Target, a CENP-V/GFA domain-containing protein from Pleosporineae (possibly one domain of the full protein): MTDPAPTKPPLPVFDPQNCQTYPASCHCGIVQYSVLLSPPLAESKVVSCNCSICTRNGYLLVYPERSQLQVKSGEEMLRGYSFGRKRNLHRFCGSCGSAVWFDPRMAEFGDAPPDLLGVNVRMLHGVKVEELDVVHVEDTNL

Starting binder, a nanobody (VHH) of 114 residues: QVQLVESGGGLVQAGGSLRLSCAASGSTLSDYAMGWYRQAPGKQRELVAAIGIFGDLYYADSVKGRFTLSRDNAKNTVYLQMNSLKPEDTAVYYCNVFGIEDYWGQGTQVTVSS

The site comprised the target's His27–Ile30 loop and nearby Gln32, a strand from Val71 to Ser73 leading through Gly74 to helical Glu76 and Met77, and a loop bearing Ser95 and Cys96. Residues are numbered sequentially along each chain, without an antibody numbering scheme. All structures were predicted, and every effect reported here rests on a computed score for the interface rather than a measurement.

In the starting nanobody, Ala33 of CDR1 lay against the target's Gly29 and Ile30, and framework Leu47 against Glu76. In CDR2, Ile53 rested on Cys28 and shared a backbone hydrogen bond with it, Phe54 met His27, Asp56 hydrogen-bonded to Ser95, and Tyr58 covered Met77. In CDR3, Phe98 contacted Ile30, Ser73 and Gly74, while the backbone of Gly99 bonded to Ser73. This was the first working design, and every mutation below was made in the binder.

Tyr58→Leu ranked worse than the working design. The tyrosine had rested on the target's Met77, and with leucine the complex could not be placed reliably. Leucine ordinarily suits a methionine neighbour, so hydrophobic character alone was apparently not enough.

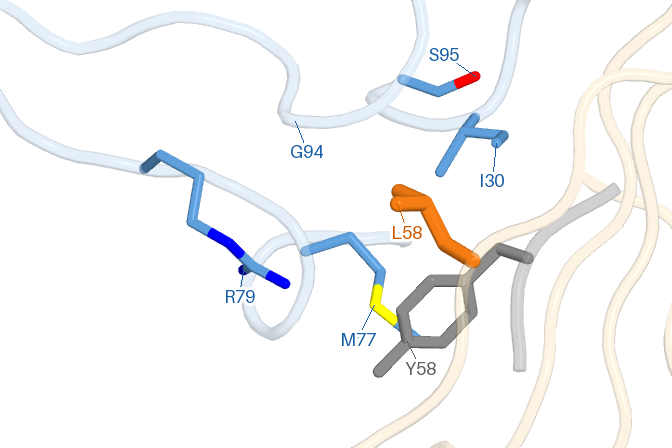
Tyr58→Leu near the target's Ile30, Met77 and Ser95, with the old side chain in gray, the new one in orange and target residues in blue. The close-ups each come from a single predicted structure, whose polar contacts are dashed; the text counts only contacts that most of the models share.

Ala33→Gly + Phe54→Tyr was inferior by the score, and its docking was uncertain. The mutations removed the methyl group lying on the target's Gly29 and Ile30 and added a hydroxyl to the ring beside His27. Either could have been responsible.

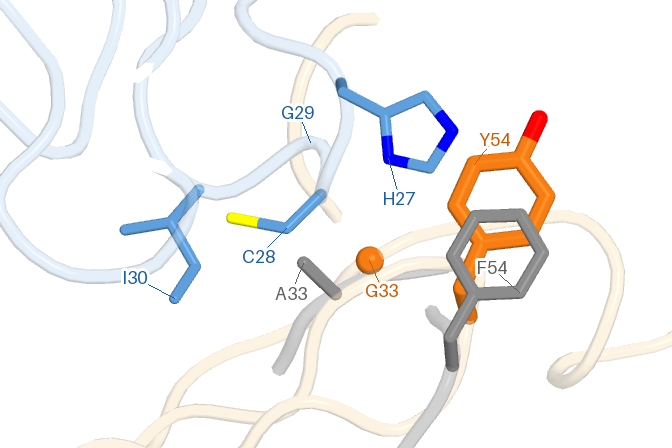
Ala33→Gly + Phe54→Tyr with the target's His27, Cys28, Gly29 and Ile30.

Gly52→Ile + Phe54→Gln also ranked worse, with no dependable binding geometry. Gly52 had only grazed the target's Cys28 and Ile30. A branched side chain there may have crowded the loop, but the simultaneous loss of the aromatic ring on His27 left the cause open.

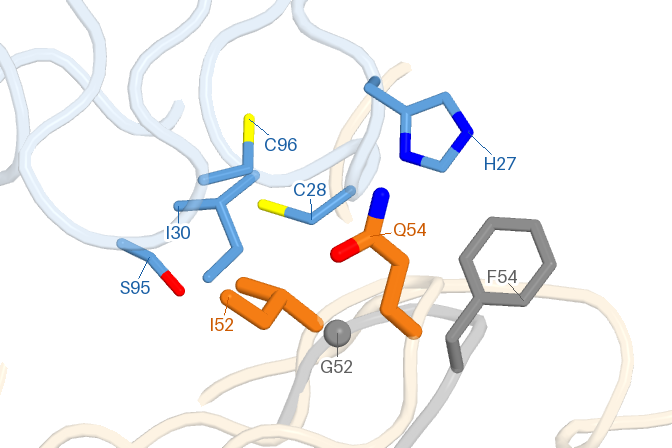
Gly52→Ile + Phe54→Gln, overlaid on the working design's pose, near the target's His27, Cys28 and Ile30.

With Tyr58→Arg, the mutant was inferior by the score. A long, charged side chain replaced the ring on the target's Met77, and no trustworthy pose emerged. There were therefore no new contacts from which to read a cause.

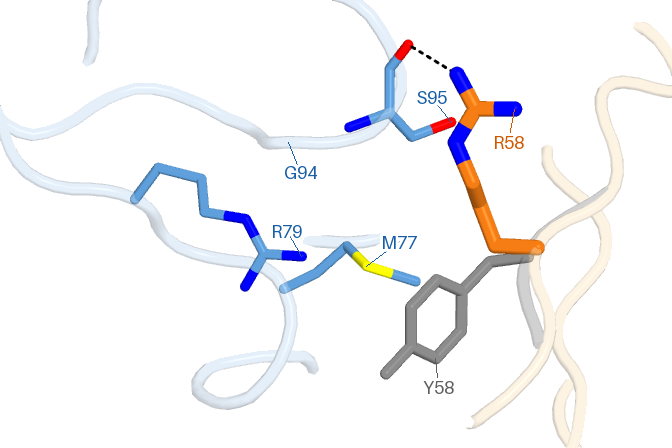
Tyr58→Arg with the target's Met77, Arg79, Gly94 and Ser95.

Ala33→Phe + Ile53→Leu ranked worse and left the complex poorly defined. Phenylalanine added bulk where alanine already reached the target's Gly29 and Ile30, while leucine shifted the branching of the residue bonded through its backbone to Cys28. Crowding and a disturbed backbone pairing were both plausible.

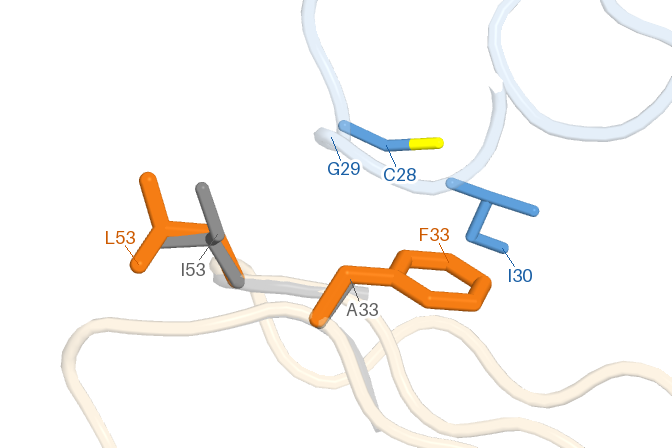
Ala33→Phe + Ile53→Leu, overlaid on the working design's pose, beside the target's Cys28, Gly29 and Ile30.

Ala33→Gln + Gly52→Tyr was inferior to the working design, again without a settled pose. Both mutations enlarged small residues facing the target's Cys28–Ile30 stretch, which may have prevented a close approach. The starting sequence remained the working design.

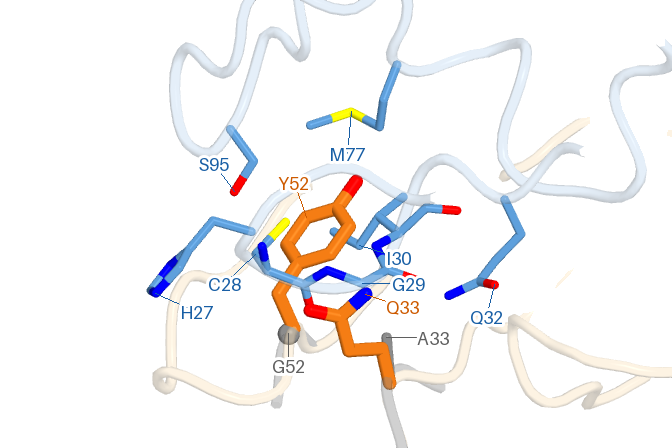
Ala33→Gln + Gly52→Tyr, overlaid on the working design's pose, with target residues including Cys28, Gly29 and Ile30.

Tyr59→Leu + Phe98→Gln ranked better and became the working design. Position 59, in CDR2, made no consistent contact with either side chain. At 98, the ring's packing on the target's Ile30, Ser73 and Gly74 gave way to a hydrogen bond from glutamine to the Ile30 backbone. The binder's Ala50 also came to rest on Ile30, and Asp56 on Cys28 and Ser95. An amide suits exposed backbone groups that a phenyl ring cannot satisfy, although this mutant alone could not divide the credit between its mutations.

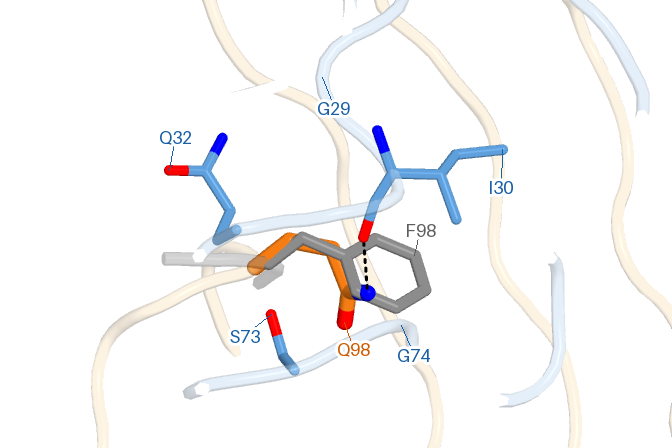
Phe98→Gln among the target's Gly29, Ile30, Gln32, Ser73 and Gly74.

Tyr58→Ala was far superior by the score and was carried forward. Tyrosine had by now been touching both Glu76 and Met77 of the target, whereas alanine touched only Met77. The binder's Leu47 gained contact with Met77 too, while Asp56 lost its packing on Ser95 but kept the hydrogen bond. The small side chain probably let the framework settle against the helix. Size could not be the whole explanation, since tyrosine had supported a pose in the starting sequence where leucine and arginine had not.

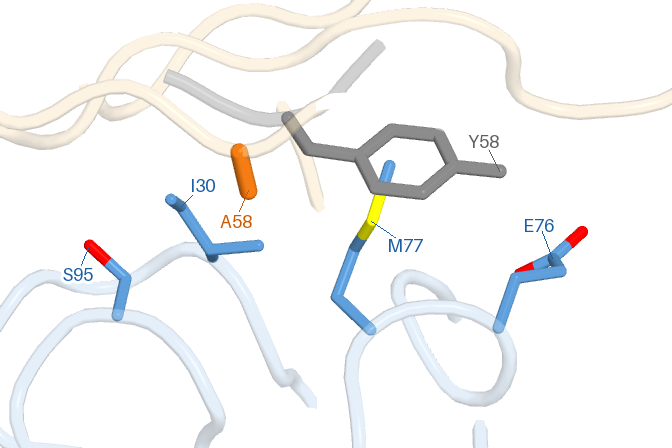
Tyr58→Ala with the target's Ile30, Glu76, Met77 and Ser95.

Asp56→Asn ranked better and joined the working design. Like aspartate, asparagine lay against the target's Cys28 and hydrogen-bonded to Ser95. The new contacts appeared elsewhere: the binder's Leu57 backbone bonded to Ser95, and Gln98 added packing on Ile30 and a hydrogen bond to Ser73. A neutral amide of nearly the same shape is easier to bury than a carboxylate and can donate as well as accept hydrogen bonds, which may have allowed a closer fit.

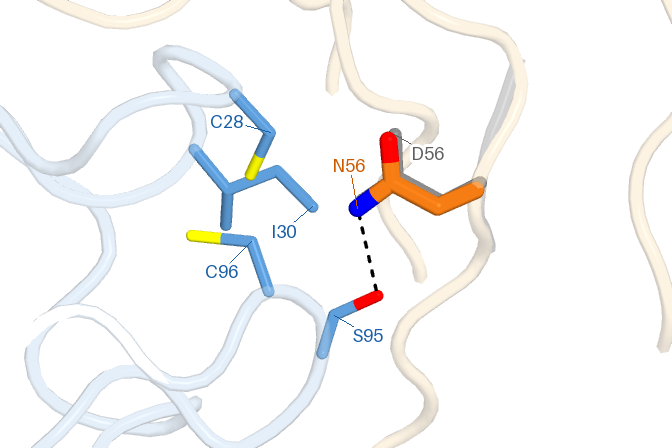
Asp56→Asn with the target's Cys28, Ile30, Ser95 and Cys96.

The reversion Ala58→Tyr ranked far worse. The ring regained the target's Glu76 alongside Met77, but the binder's Leu47 lost its contact with Met77 and its backbone hydrogen bond to Glu76, and Leu57 lost its backbone bond to Ser95. Tyrosine thus seemed to act as a wedge, making more contact itself while holding its neighbours away. Alanine was retained.

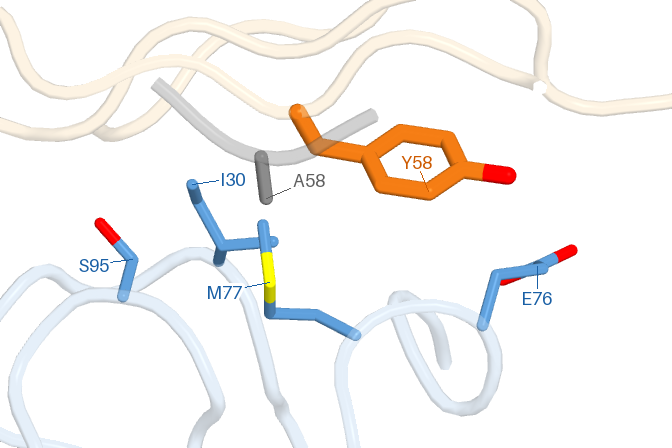
Ala58→Tyr with the target's Ile30, Glu76, Met77 and Ser95.

Phe54→Trp was level with the working design and was not kept. The indole preserved phenylalanine's packing on the target's His27 and Cys28 and added hydrogen bonding to His27, including its backbone. Why this brought no gain was not evident from the contacts.

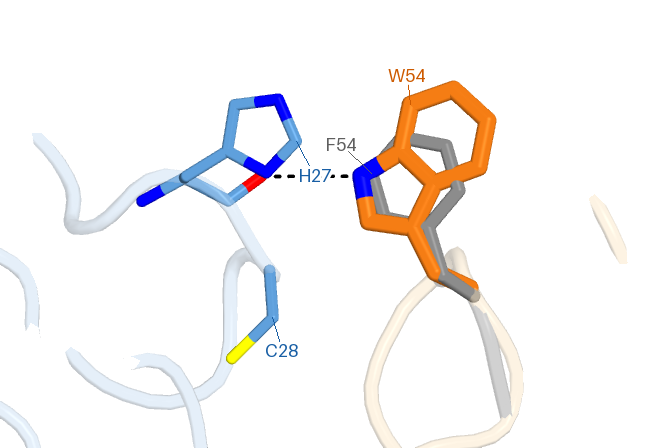
Phe54→Trp beside the target's His27 and Cys28.

Restoring the original residue with Leu59→Tyr left the ranking essentially unchanged, so leucine stayed. Both side chains only brushed the target's Met77. This suggested that position 59 had contributed little to the earlier paired improvement.

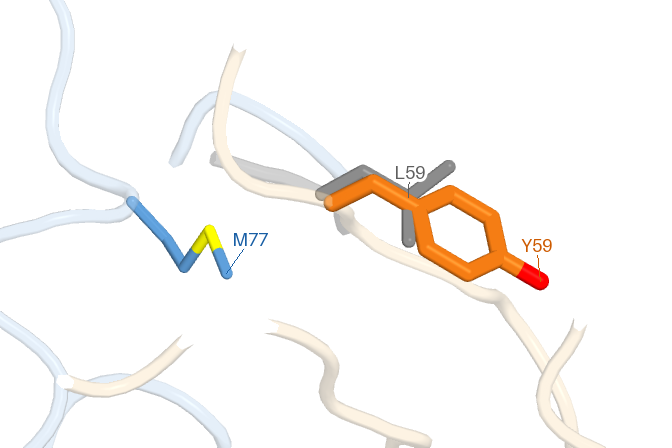
Leu59→Tyr near the target's Met77.

The reversion Gln98→Phe was inferior by the score. Phenylalanine still lay against the target's Ile30 and Ser73 but could not reproduce glutamine's hydrogen bonds to them. The binder's Gly99 also lost its backbone bond to Ser73, and Glu101 its contact with Lys72. Together with the neutral reversion at 59, this pointed to Gln98 as the useful half of that pair, probably because it anchored CDR3 between the loop and the strand.

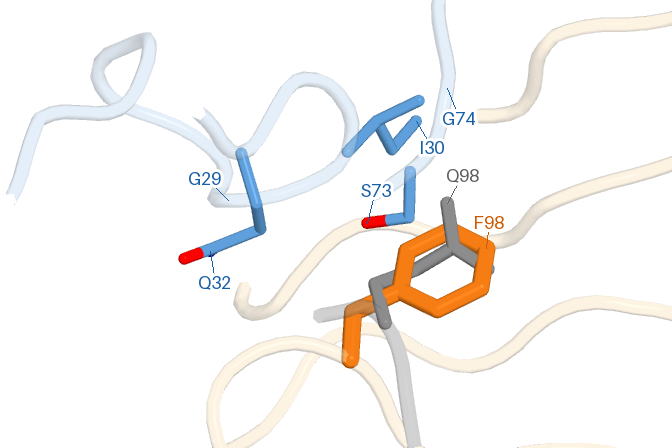
Gln98→Phe among the target's Gly29, Ile30, Gln32, Ser73 and Gly74.

Leu59→Arg ranked about the same and was not adopted. Arginine skimmed the target's Met77, as leucine had, and just reached Arg79. Tolerance of aliphatic, aromatic and charged side chains was consistent with a position at the rim of the interface.

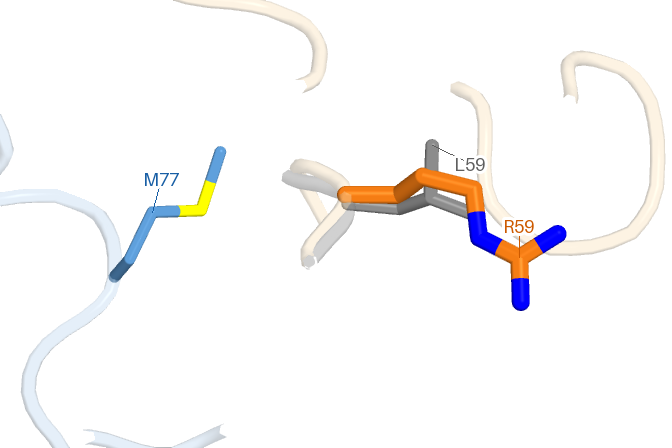
Leu59→Arg near the target's Met77.

Gly52→Ser was far inferior to the working design. Glycine had made only glancing contact with the target's Cys28 and Ile30, yet even this small addition left no reliable pose. There may have been no room for a side chain, or CDR2 may have needed a backbone conformation that favors glycine. Either reading fitted the earlier mutants containing isoleucine or tyrosine here.

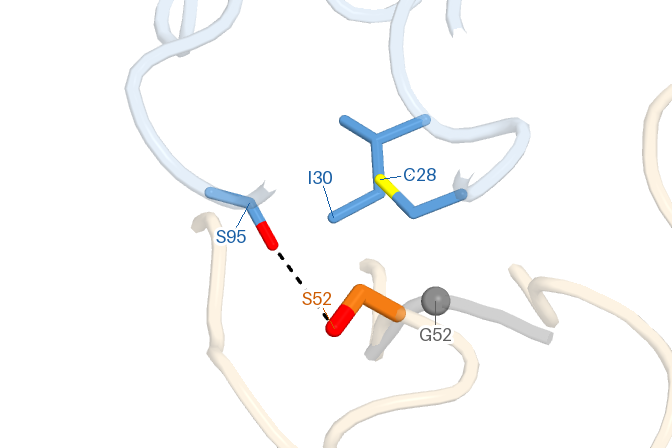
Gly52→Ser with the target's Cys28, Ile30 and Ser95.

The best design overall carried Asp56→Asn + Tyr58→Ala + Tyr59→Leu + Phe98→Gln. It ranked far better than the starting nanobody, and its interface was predicted with confidence.

Final binder: QVQLVESGGGLVQAGGSLRLSCAASGSTLSDYAMGWYRQAPGKQRELVAAIGIFGNLALADSVKGRFTLSRDNAKNTVYLQMNSLKPEDTAVYYCNVQGIEDYWGQGTQVTVSS

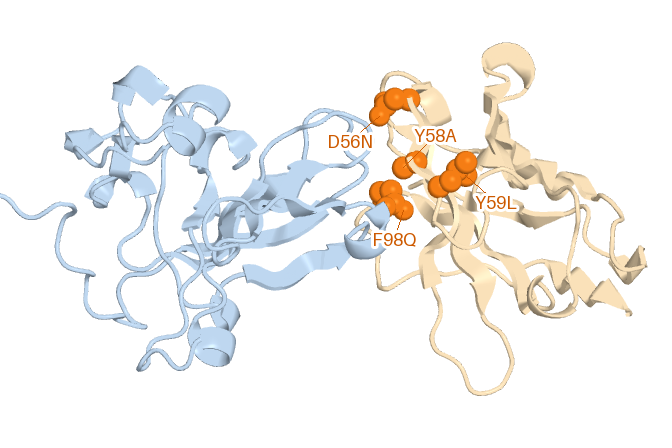
The whole final complex, with the target in pale blue, the binder in pale orange and side chains that differ from the start as orange spheres.

For this target, the predictions favored a close fit held by neutral amides and backbone hydrogen bonds. The binder needed glutamine rather than phenylalanine at 98 to bridge the target's Ile30 and Ser73, and did better with asparagine than aspartate at 56, beside Cys28 and Ser95. Alanine was preferred at 58, against Met77, with neighbouring Leu47 reaching Glu76 and Met77 and Leu57 bonding to Ser95. Ala50 on Ile30, Ile53 on Cys28, Gly99 on Ser73 and Glu101 on Lys72 completed the modelled interface, though none was mutated alone. Either phenylalanine or tryptophan served at 54 against His27, and position 59 accepted all three residues tried.

The predictions argued against any side chain at 52 and against tyrosine, leucine or arginine at 58. Ala33, on the target's Gly29 and Ile30, was safest left alone, although its replacements were only tested alongside other mutations. Extra contact by a single side chain was a poor guide, as the better designs were those in which neighbouring residues could also reach the target.